Client: The target is the nitrite reductase small subunit from Sphingobacterium: MLQWYQVDKTSSYQINQIYEVKAGNHRICIVHDDSGWRAFSRKCPHAGASFVTGWCEGEDLVCSYHRHRFNLNTGKGCSVQGNFIKIYPTRVEDSVLFVGIETSRSFFTQLFK

The starting antibody Fv, numbered sequentially along each chain, is: VH: QVHLQQSGAELMKPGASVKISCKATGYNVILYKMEWVKQRPGHGLEWLGEIFPKAGTIHYNEKFKGKATFTTDTSSNTAYMQLSSLTSEDSAVYYCSRQTMRSPLAYWGQGTSVTVSS VL: DIVMTQATPSIPVTPGESVSISCRSNKSLLNSYGNNRLYWFLQRPGQSPRLLIFRASNRASGVPDRFSGSGSGTAFTLRISRVEAADVGIYFCLQSLELPYTFGAGTKLELK

In silico complex, binder last:
């Protein structure tokens, strides 16, 4: 199920700057420009570097370590290995940014603890 | 609001050099690609290249490599294009333009007319 | 370099008509992510170009819904329903699949 987490006021973030933030207990990255907000997984899957040191070129997220690229709409990497990153939906309500993250709740798991 | 304000029209002699400014307001010039476009009457639009200070990259259209040089000045939040060894072929309107995550060339300066006398 | 062709240099129109403008490329503009790297611009007389359509079919902010883009691969169309006097100008397509980015020669929309 998709759960929405509050991040912070939209005014806290400079345009086209990548930030590492908390959404609930999830650590993720965000960026925005005049075309909208993007939220995605924090670490580059190739070398584990944080995307906070990276940048965006059009629709591509670029990892500062080795310049690996990922599409901000699909999360698909350009490498032949087919690496992916998670892309999270965003919304803004009353000038506050929210990020949607799929969570799994198992009623049976709780019963057998 | 994003705004790109270019320097004024230039009347130049052949063989001279000219430097066109593009002052950005509403964002930090380091954080986006700045692109440059040439428009001659009857010749449409030609992409000259781009500079992206955050990535440390510059790409020139090979047709204009050696003719155009791109720089930025972070203290004034201004991009520049220099045209060298001017000829009548360089007489045109030149635009700076900023990309967005969705599109190249999304915001445009007002254009700078360069006229090279014969 | 990718060649962009707008076969029709000028289209005379009467306000209220619908019009289609064609753009073709000599190479598919569909990138590895499934997006067509094709964009439409309008340059009104005496003005800078303005982005109308991004990625072949998406309207830019503030563009009326009477503008629509369609097509994929090598053939693209900009449709303007119920043309208004303010729509007069030159329409350019642009590809951004490969450097250098390249424009079509333009299609001028003019009043009869």
């Amino acid at each position: 199920m998709l759960q929405w987490y509050q991040v912070d006021k939209t005014s806290s973030y400079q345009i086209n700057q990548i930030y590492e933030v908390k959404a609930g207990n999830h650590r993720i990255c965000i960026v925005h420009d005049d075309s909208g907000w993007r939220a995605f997984s924090r670490k580059c899957p190739h070398a584990g570097a944080s995307f906070v040191t990276g940048w965006c070129e059009g629709e591509d997220l670029v990892c500062s370590y080795h310049r690996h690229r990922f599409n901000l709409n699909t999360g698909k990497g350009c490498s032949v290995q087919g690496n992916f990153i998670k892309i999270y939906p965003t919304r803004v309500e009353d000038s506050v940014l929210f990020v949607g993250i799929e969570t799994s709740r198992s009623f049976f798991t709780q019963l057998f603890k | 609001q994003v705004h790109l304000q270019q320097s004024g029209a230039e009347l130049m002699k052949p063989g001279a050099s000219v430097k066109i400014s593009c002052k950005a307001t509403g964002y930090n010039v380091i954080l986006y690609k700045m692109e440059w476009v040439k428009q001659r009457p009857g010749h449409g639009l030609e992409w000259l290249g781009e500079i992206f200070p955050k990535a440390g990259t510059i790409h020139y259209n090979e047709k204009f490599k050696g003719k155009a040089t791109f720089t930025t000045d972070t203290s004034s939040n201004t991009a520049y294009m220099q045209l060298s060894s001017l000829t009548s072929e360089d007489s045109a309107v030149y635009y700076c333009s900023r990309q967005t995550m969705r599109s190249p060339l999304a915001y445009w300066g007002q254009g700078t007319s360069v006229t090279v006398s014969s | 370099d990718i060649v962009m062709t707008q076969a029709t240099p000028s289209i005379p129109v009467t306000p209220g008509e619908s019009v289609s403008i064609s753009c073709r490329s000599n190479k598919s503009l569909l990138n590895s992510y499934g997006n067509n790297r094709l964009y439409w611009f309008l340059q009104r007389p005496g003005q800078s170009p303005r982005l109308l359509i991004f990625r072949a079919s998406n309207r830019a902010s503030g563009v009326p819904d009477r503008f629509s883009g369609s097509g994929s691969g090598t053939a693209f169309t900009l449709r303007i329903s119920r043309v208004e006097a303010a729509d007069v100008g030159i329409y350019f397509c642009l590809q951004s699949l490969e450097l250098p980015y390249t424009f079509g020669a333009g299609t001028k929309l003019e009043l009869k």

Consultant: Every structure, and every gain, loss or tie, is a computed estimate rather than a measurement.

Client: What happens with heavy-chain I30N, L31N and M101F together?

Consultant: Predicted affinity decreases. The edits make CDR-H1 more polar and put an aromatic ring in CDR-H3, but neither design has a reliable placement on the target, so contacts cannot explain the decline. The starting design remains the reference.

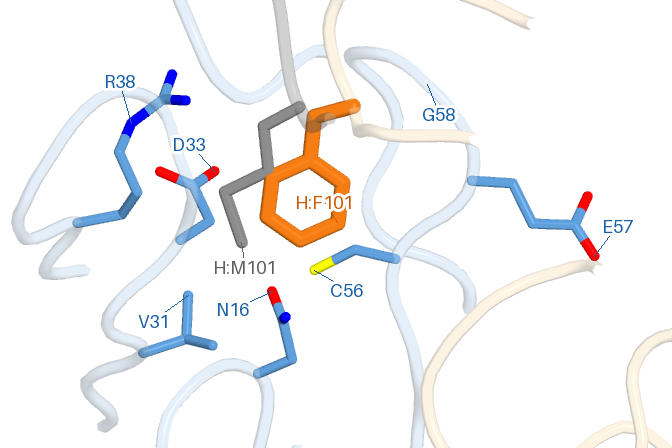
Heavy-chain M101F near target V31, D33, R38 and E57, with the old side chain gray, the new one orange and target residues blue. The close-ups each come from a single predicted structure, whose polar contacts are dashed; the text follows the consensus of the predictions, so the two can differ.

Client: What about heavy-chain T57H, in CDR-H2?

Consultant: It is inferior by the score and is dropped. Histidine is bulkier than threonine, but the binding arrangement is uncertain with either, leaving the cause open.

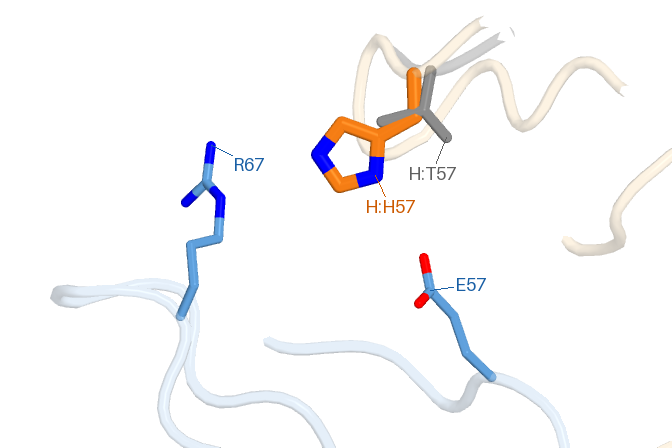
Heavy-chain T57H with target E57 and R67.

Client: And heavy-chain T100E, in CDR-H3?

Consultant: Predicted affinity is essentially unchanged, so the reference stays. Threonine has no dependable contacts to compare, while glutamate lands near target D34, an unpromising pairing of negative charges.

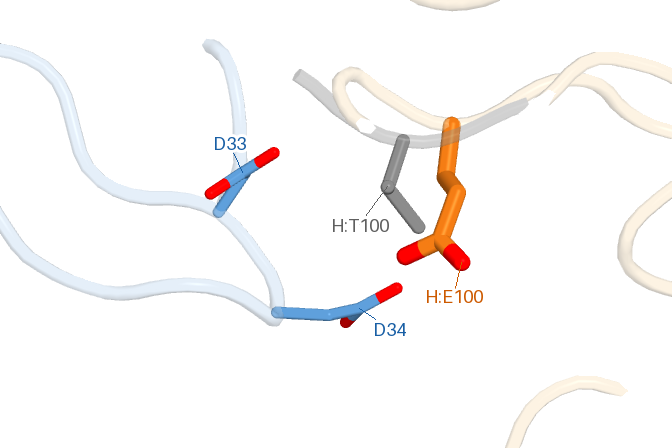
Heavy-chain T100E with target D33 and D34.

Client: How does heavy-chain T100K fare?

Consultant: This edit is expected to enhance affinity, and it becomes the reference. The previously uncertain placement resolves, with lysine resting against target D34. Its positive charge plausibly suits that acidic loop, although no salt bridge appears.

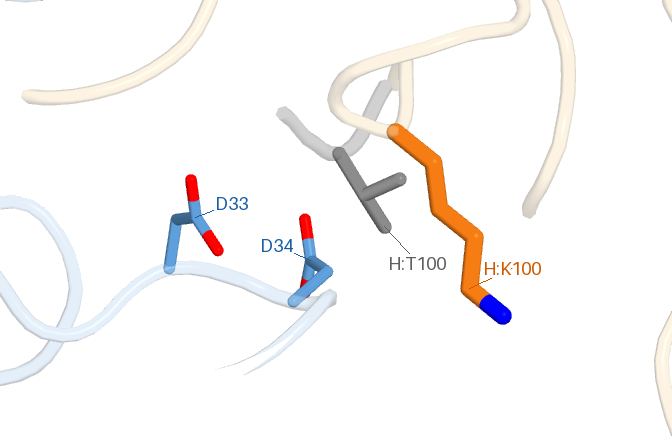
Heavy-chain T100K with target D33 and D34.

Client: What does heavy-chain L31N do alone?

Consultant: It is predicted to destabilize the complex greatly, so leucine stays. In the reference, this CDR-H1 residue lies against target N16 and Q17, and its backbone hydrogen-bonds to N16. With the more polar asparagine, the model cannot place the antibody reliably. Leucine's nonpolar bulk may hold that backbone in position.

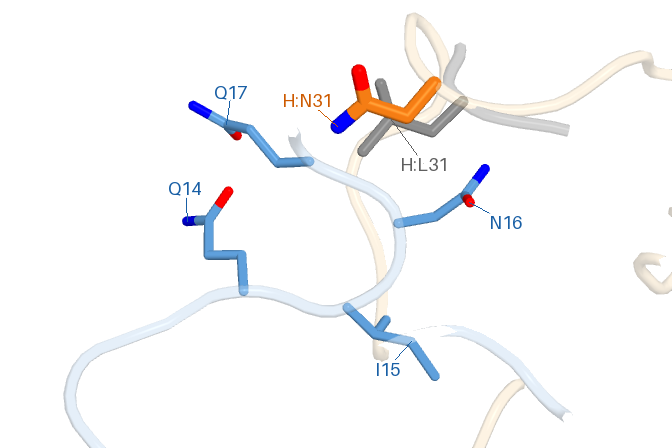
Heavy-chain L31N with target Q14, I15, N16 and Q17.

Client: Suppose we combine heavy-chain N28S, L31N and M101F?

Consultant: Predicted affinity falls, and none is kept. In the reference, heavy-chain N28 hydrogen-bonds to target Q14, L31 holds target N16 and Q17, and M101 touches target S35, R38, G58 and E59. Afterward, the placement is uncertain. L31N is harmful alone, so the other edits cannot be judged separately.

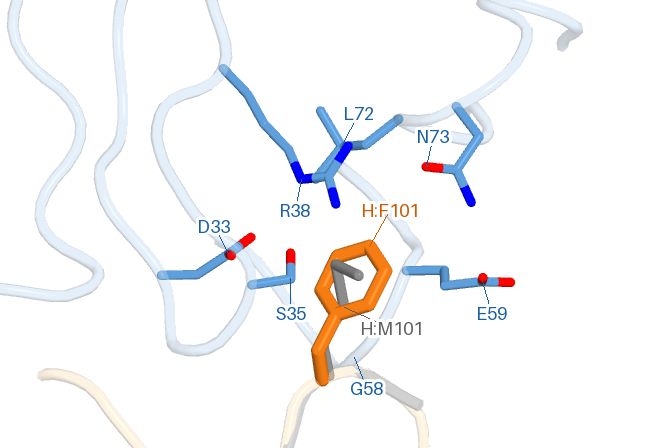
Heavy-chain M101F with target residues including S35, R38, G58 and E59.

Client: What about heavy-chain L31R?

Consultant: It is far inferior by the score and is discarded. Leucine's packing and backbone hydrogen bond again give way to an unresolved arrangement. Since both a small polar and a long charged replacement fare badly, I infer that this spot prefers a compact nonpolar side chain, despite the target's polar amides.

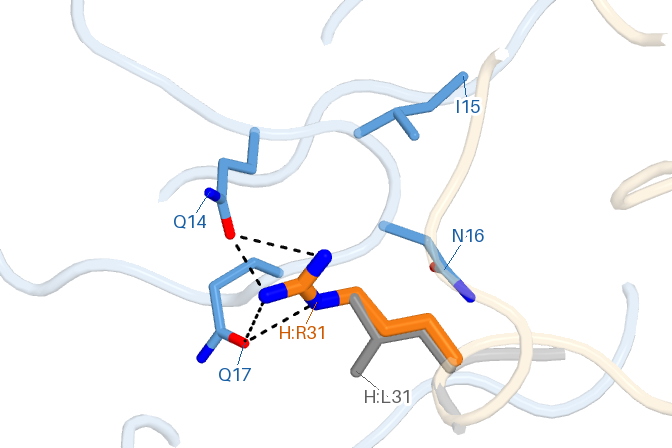
Heavy-chain L31R with target Q14, I15, N16 and Q17.

Client: How does light-chain Y33R, in CDR-L1, compare?

Consultant: Predicted affinity increases, making this the reference. Tyrosine only grazes target C78, whereas arginine forms a salt bridge with target D60. Heavy-chain K33 also gains one with target E57. The likely benefit is better charge pairing along this acidic stretch.

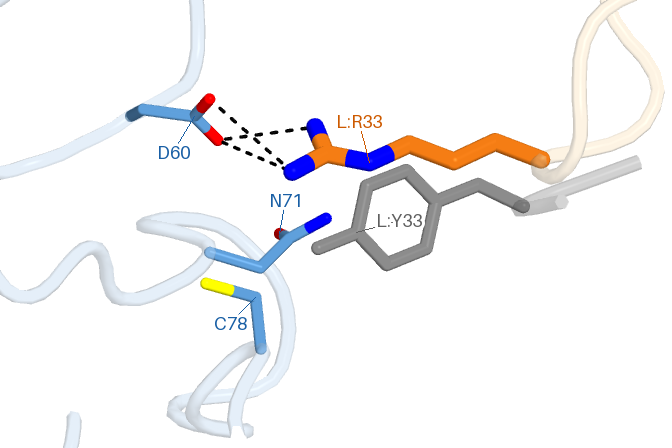
Light-chain Y33R with target D60, N71 and C78.

Client: What if we now make heavy-chain K100T?

Consultant: The two designs are about level by the score, so lysine stays. Threonine also sits against target D34, while neighboring heavy-chain M101 trades its contacts with target S35 and E59 for V31 and D33, including a backbone hydrogen bond to D33. That shift may compensate for the missing charge.

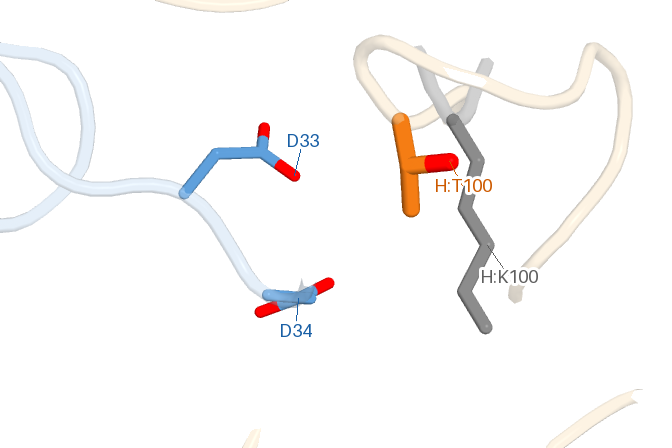
Heavy-chain K100T with target D33 and D34.

Client: And heavy-chain R98Y, in CDR-H3?

Consultant: That is expected to reduce affinity, so arginine is retained. It forms a salt bridge with target D34, whereas the uncharged tyrosine finds no lasting contact. Losing the charge pair probably accounts for the drop.

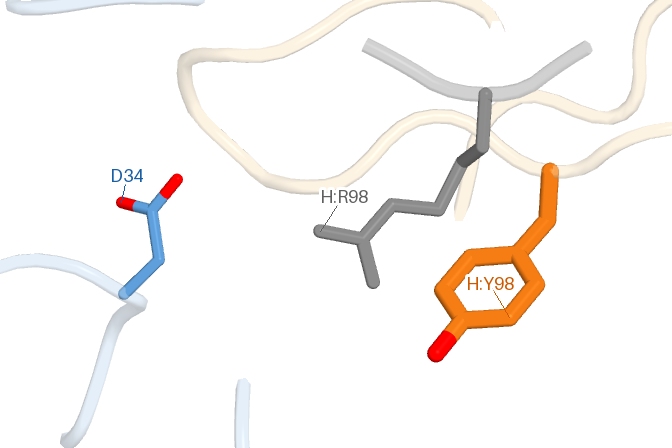
Heavy-chain R98Y with target D34.

Client: What comes of light-chain R55F, in CDR-L2?

Consultant: It is superior by the score and becomes the reference. Arginine's salt bridge with target E59 disappears, and phenylalanine makes no consistent contact in its place. The contacts do not explain the gain, but they show that a modelled salt bridge is not always worth keeping.

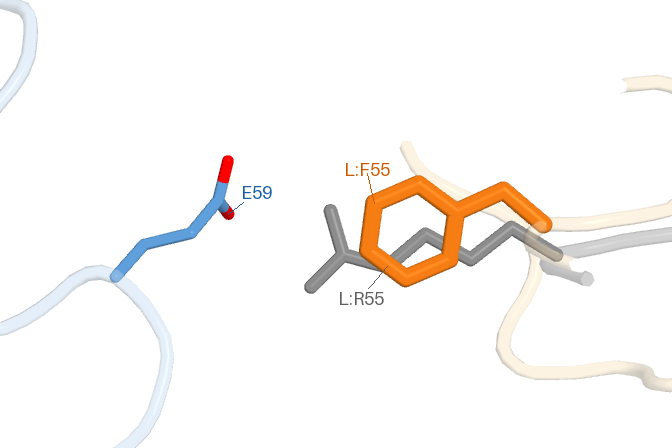
Light-chain R55F with target E59.

Client: How about heavy-chain M101W and R102V with light-chain R37K?

Consultant: Together they are predicted to stabilize the complex, and all are carried forward. Tryptophan keeps methionine's backbone hydrogen bond to target D34 and its packing against S35, G58 and E59. Valine, like the arginine before it, leans on target E59. Light-chain position 37 has no persistent contact either way.

Elsewhere, light-chain R33 adds a salt bridge to target E59, while heavy-chain K33 loses its packing and salt bridge with target E57. The broad tryptophan ring may fit more snugly, but no single edit can take the credit.

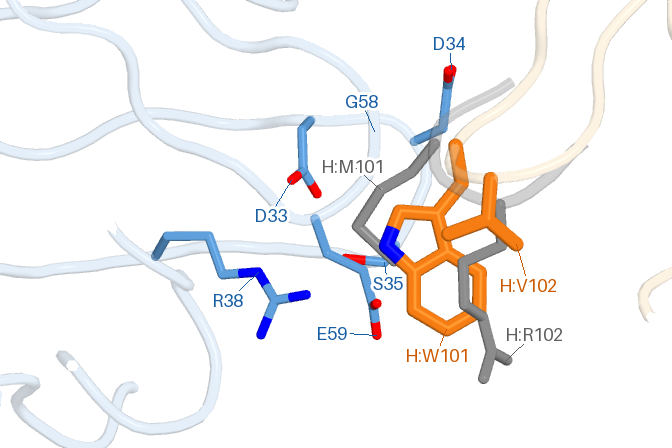
Heavy-chain M101W and R102V with target D33, D34, S35, R38, G58 and E59.

Client: What does heavy-chain K100T do in this background?

Consultant: Predicted affinity drops sharply, so lysine remains. It lies against target D34, but with threonine the antibody has no trustworthy placement. The same edit is neutral in the earlier background. Perhaps the remodelled loop can no longer compensate, or the charge matters more after other arginines are removed.

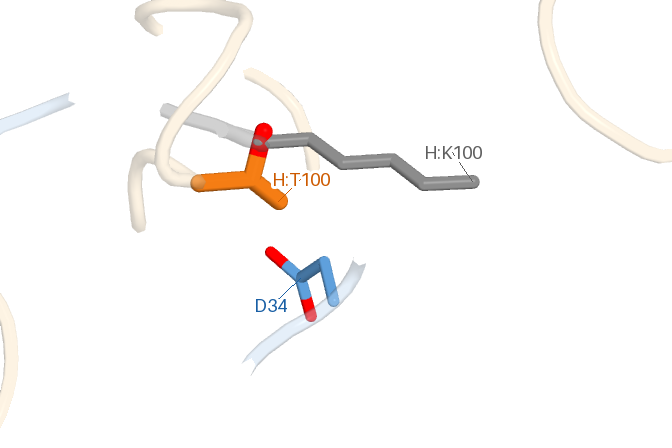
Heavy-chain K100T with target D34.

Client: And heavy-chain N28T and Y32Q with light-chain F55K?

Consultant: The combination is expected to reduce affinity and is not adopted. Threonine gains a hydrogen bond to target Q14, which asparagine only brushes in this reference. However, tyrosine packs against target N16 and D34 and hydrogen-bonds to D34, while glutamine scarcely reaches either. Heavy-chain L31 also loses its backbone hydrogen bond to target N16. Neither residue at light-chain position 55 holds a contact. Losing the aromatic ring is a plausible cause, though it is not isolated.

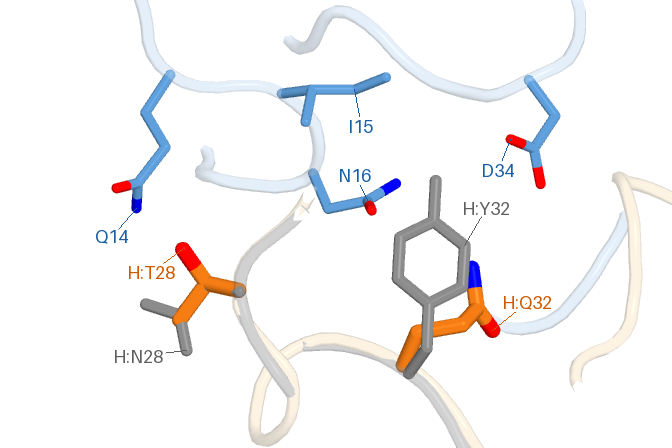
Heavy-chain Y32Q and N28T with target Q14, I15, N16 and D34.

Client: Which design is best overall?

Consultant: The one carrying heavy-chain T100K, M101W and R102V with light-chain Y33R, R37K and R55F. It is far superior to the start by the score, and its interface is modelled with confidence. Its sequence is: VH: QVHLQQSGAELMKPGASVKISCKATGYNVILYKMEWVKQRPGHGLEWLGEIFPKAGTIHYNEKFKGKATFTTDTSSNTAYMQLSSLTSEDSAVYYCSRQKWVSPLAYWGQGTSVTVSS VL: DIVMTQATPSIPVTPGESVSISCRSNKSLLNSRGNNKLYWFLQRPGQSPRLLIFFASNRASGVPDRFSGSGSGTAFTLRISRVEAADVGIYFCLQSLELPYTFGAGTKLELK

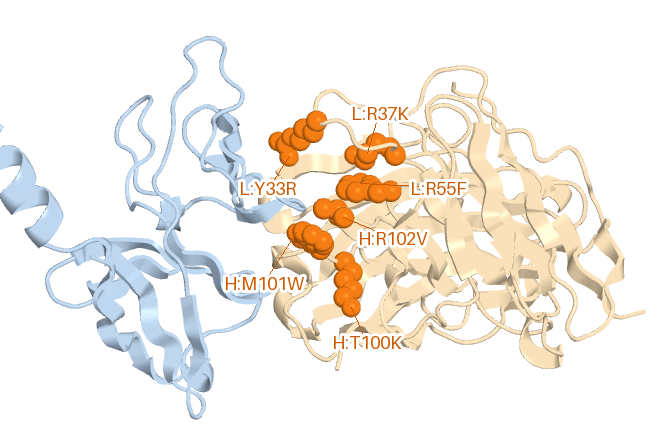
The whole final complex, with the target pale blue, the binder pale orange and side chains that differ from the start as orange spheres.

Client: What does this target want from a binder?

Consultant: The predictions favor positive charge placed at particular acidic residues: heavy-chain R98 and K100 at target D34, and light-chain R33 at target E59 and D60. They also favor nonpolar heavy-chain L31 against target Q14, N16 and Q17, with aromatic heavy-chain Y32 spanning target N16 and D34.

Heavy-chain W101 and V102, supported only as part of a combination, supply hydrophobic packing around target S35, G58 and E59. Heavy-chain F52, K54 and A55 surround target W55, with the alanine's backbone hydrogen-bonding to target R67, though these positions are untested.

The predictions argue against polar or charged replacements for heavy-chain L31, removing the charge at heavy-chain 98 or 100 in the final design, and probably losing the ring at heavy-chain 32. More positive charge is not always favored, since light-chain 55 does better with phenylalanine than arginine, and an edit that is neutral in one background can be costly in another.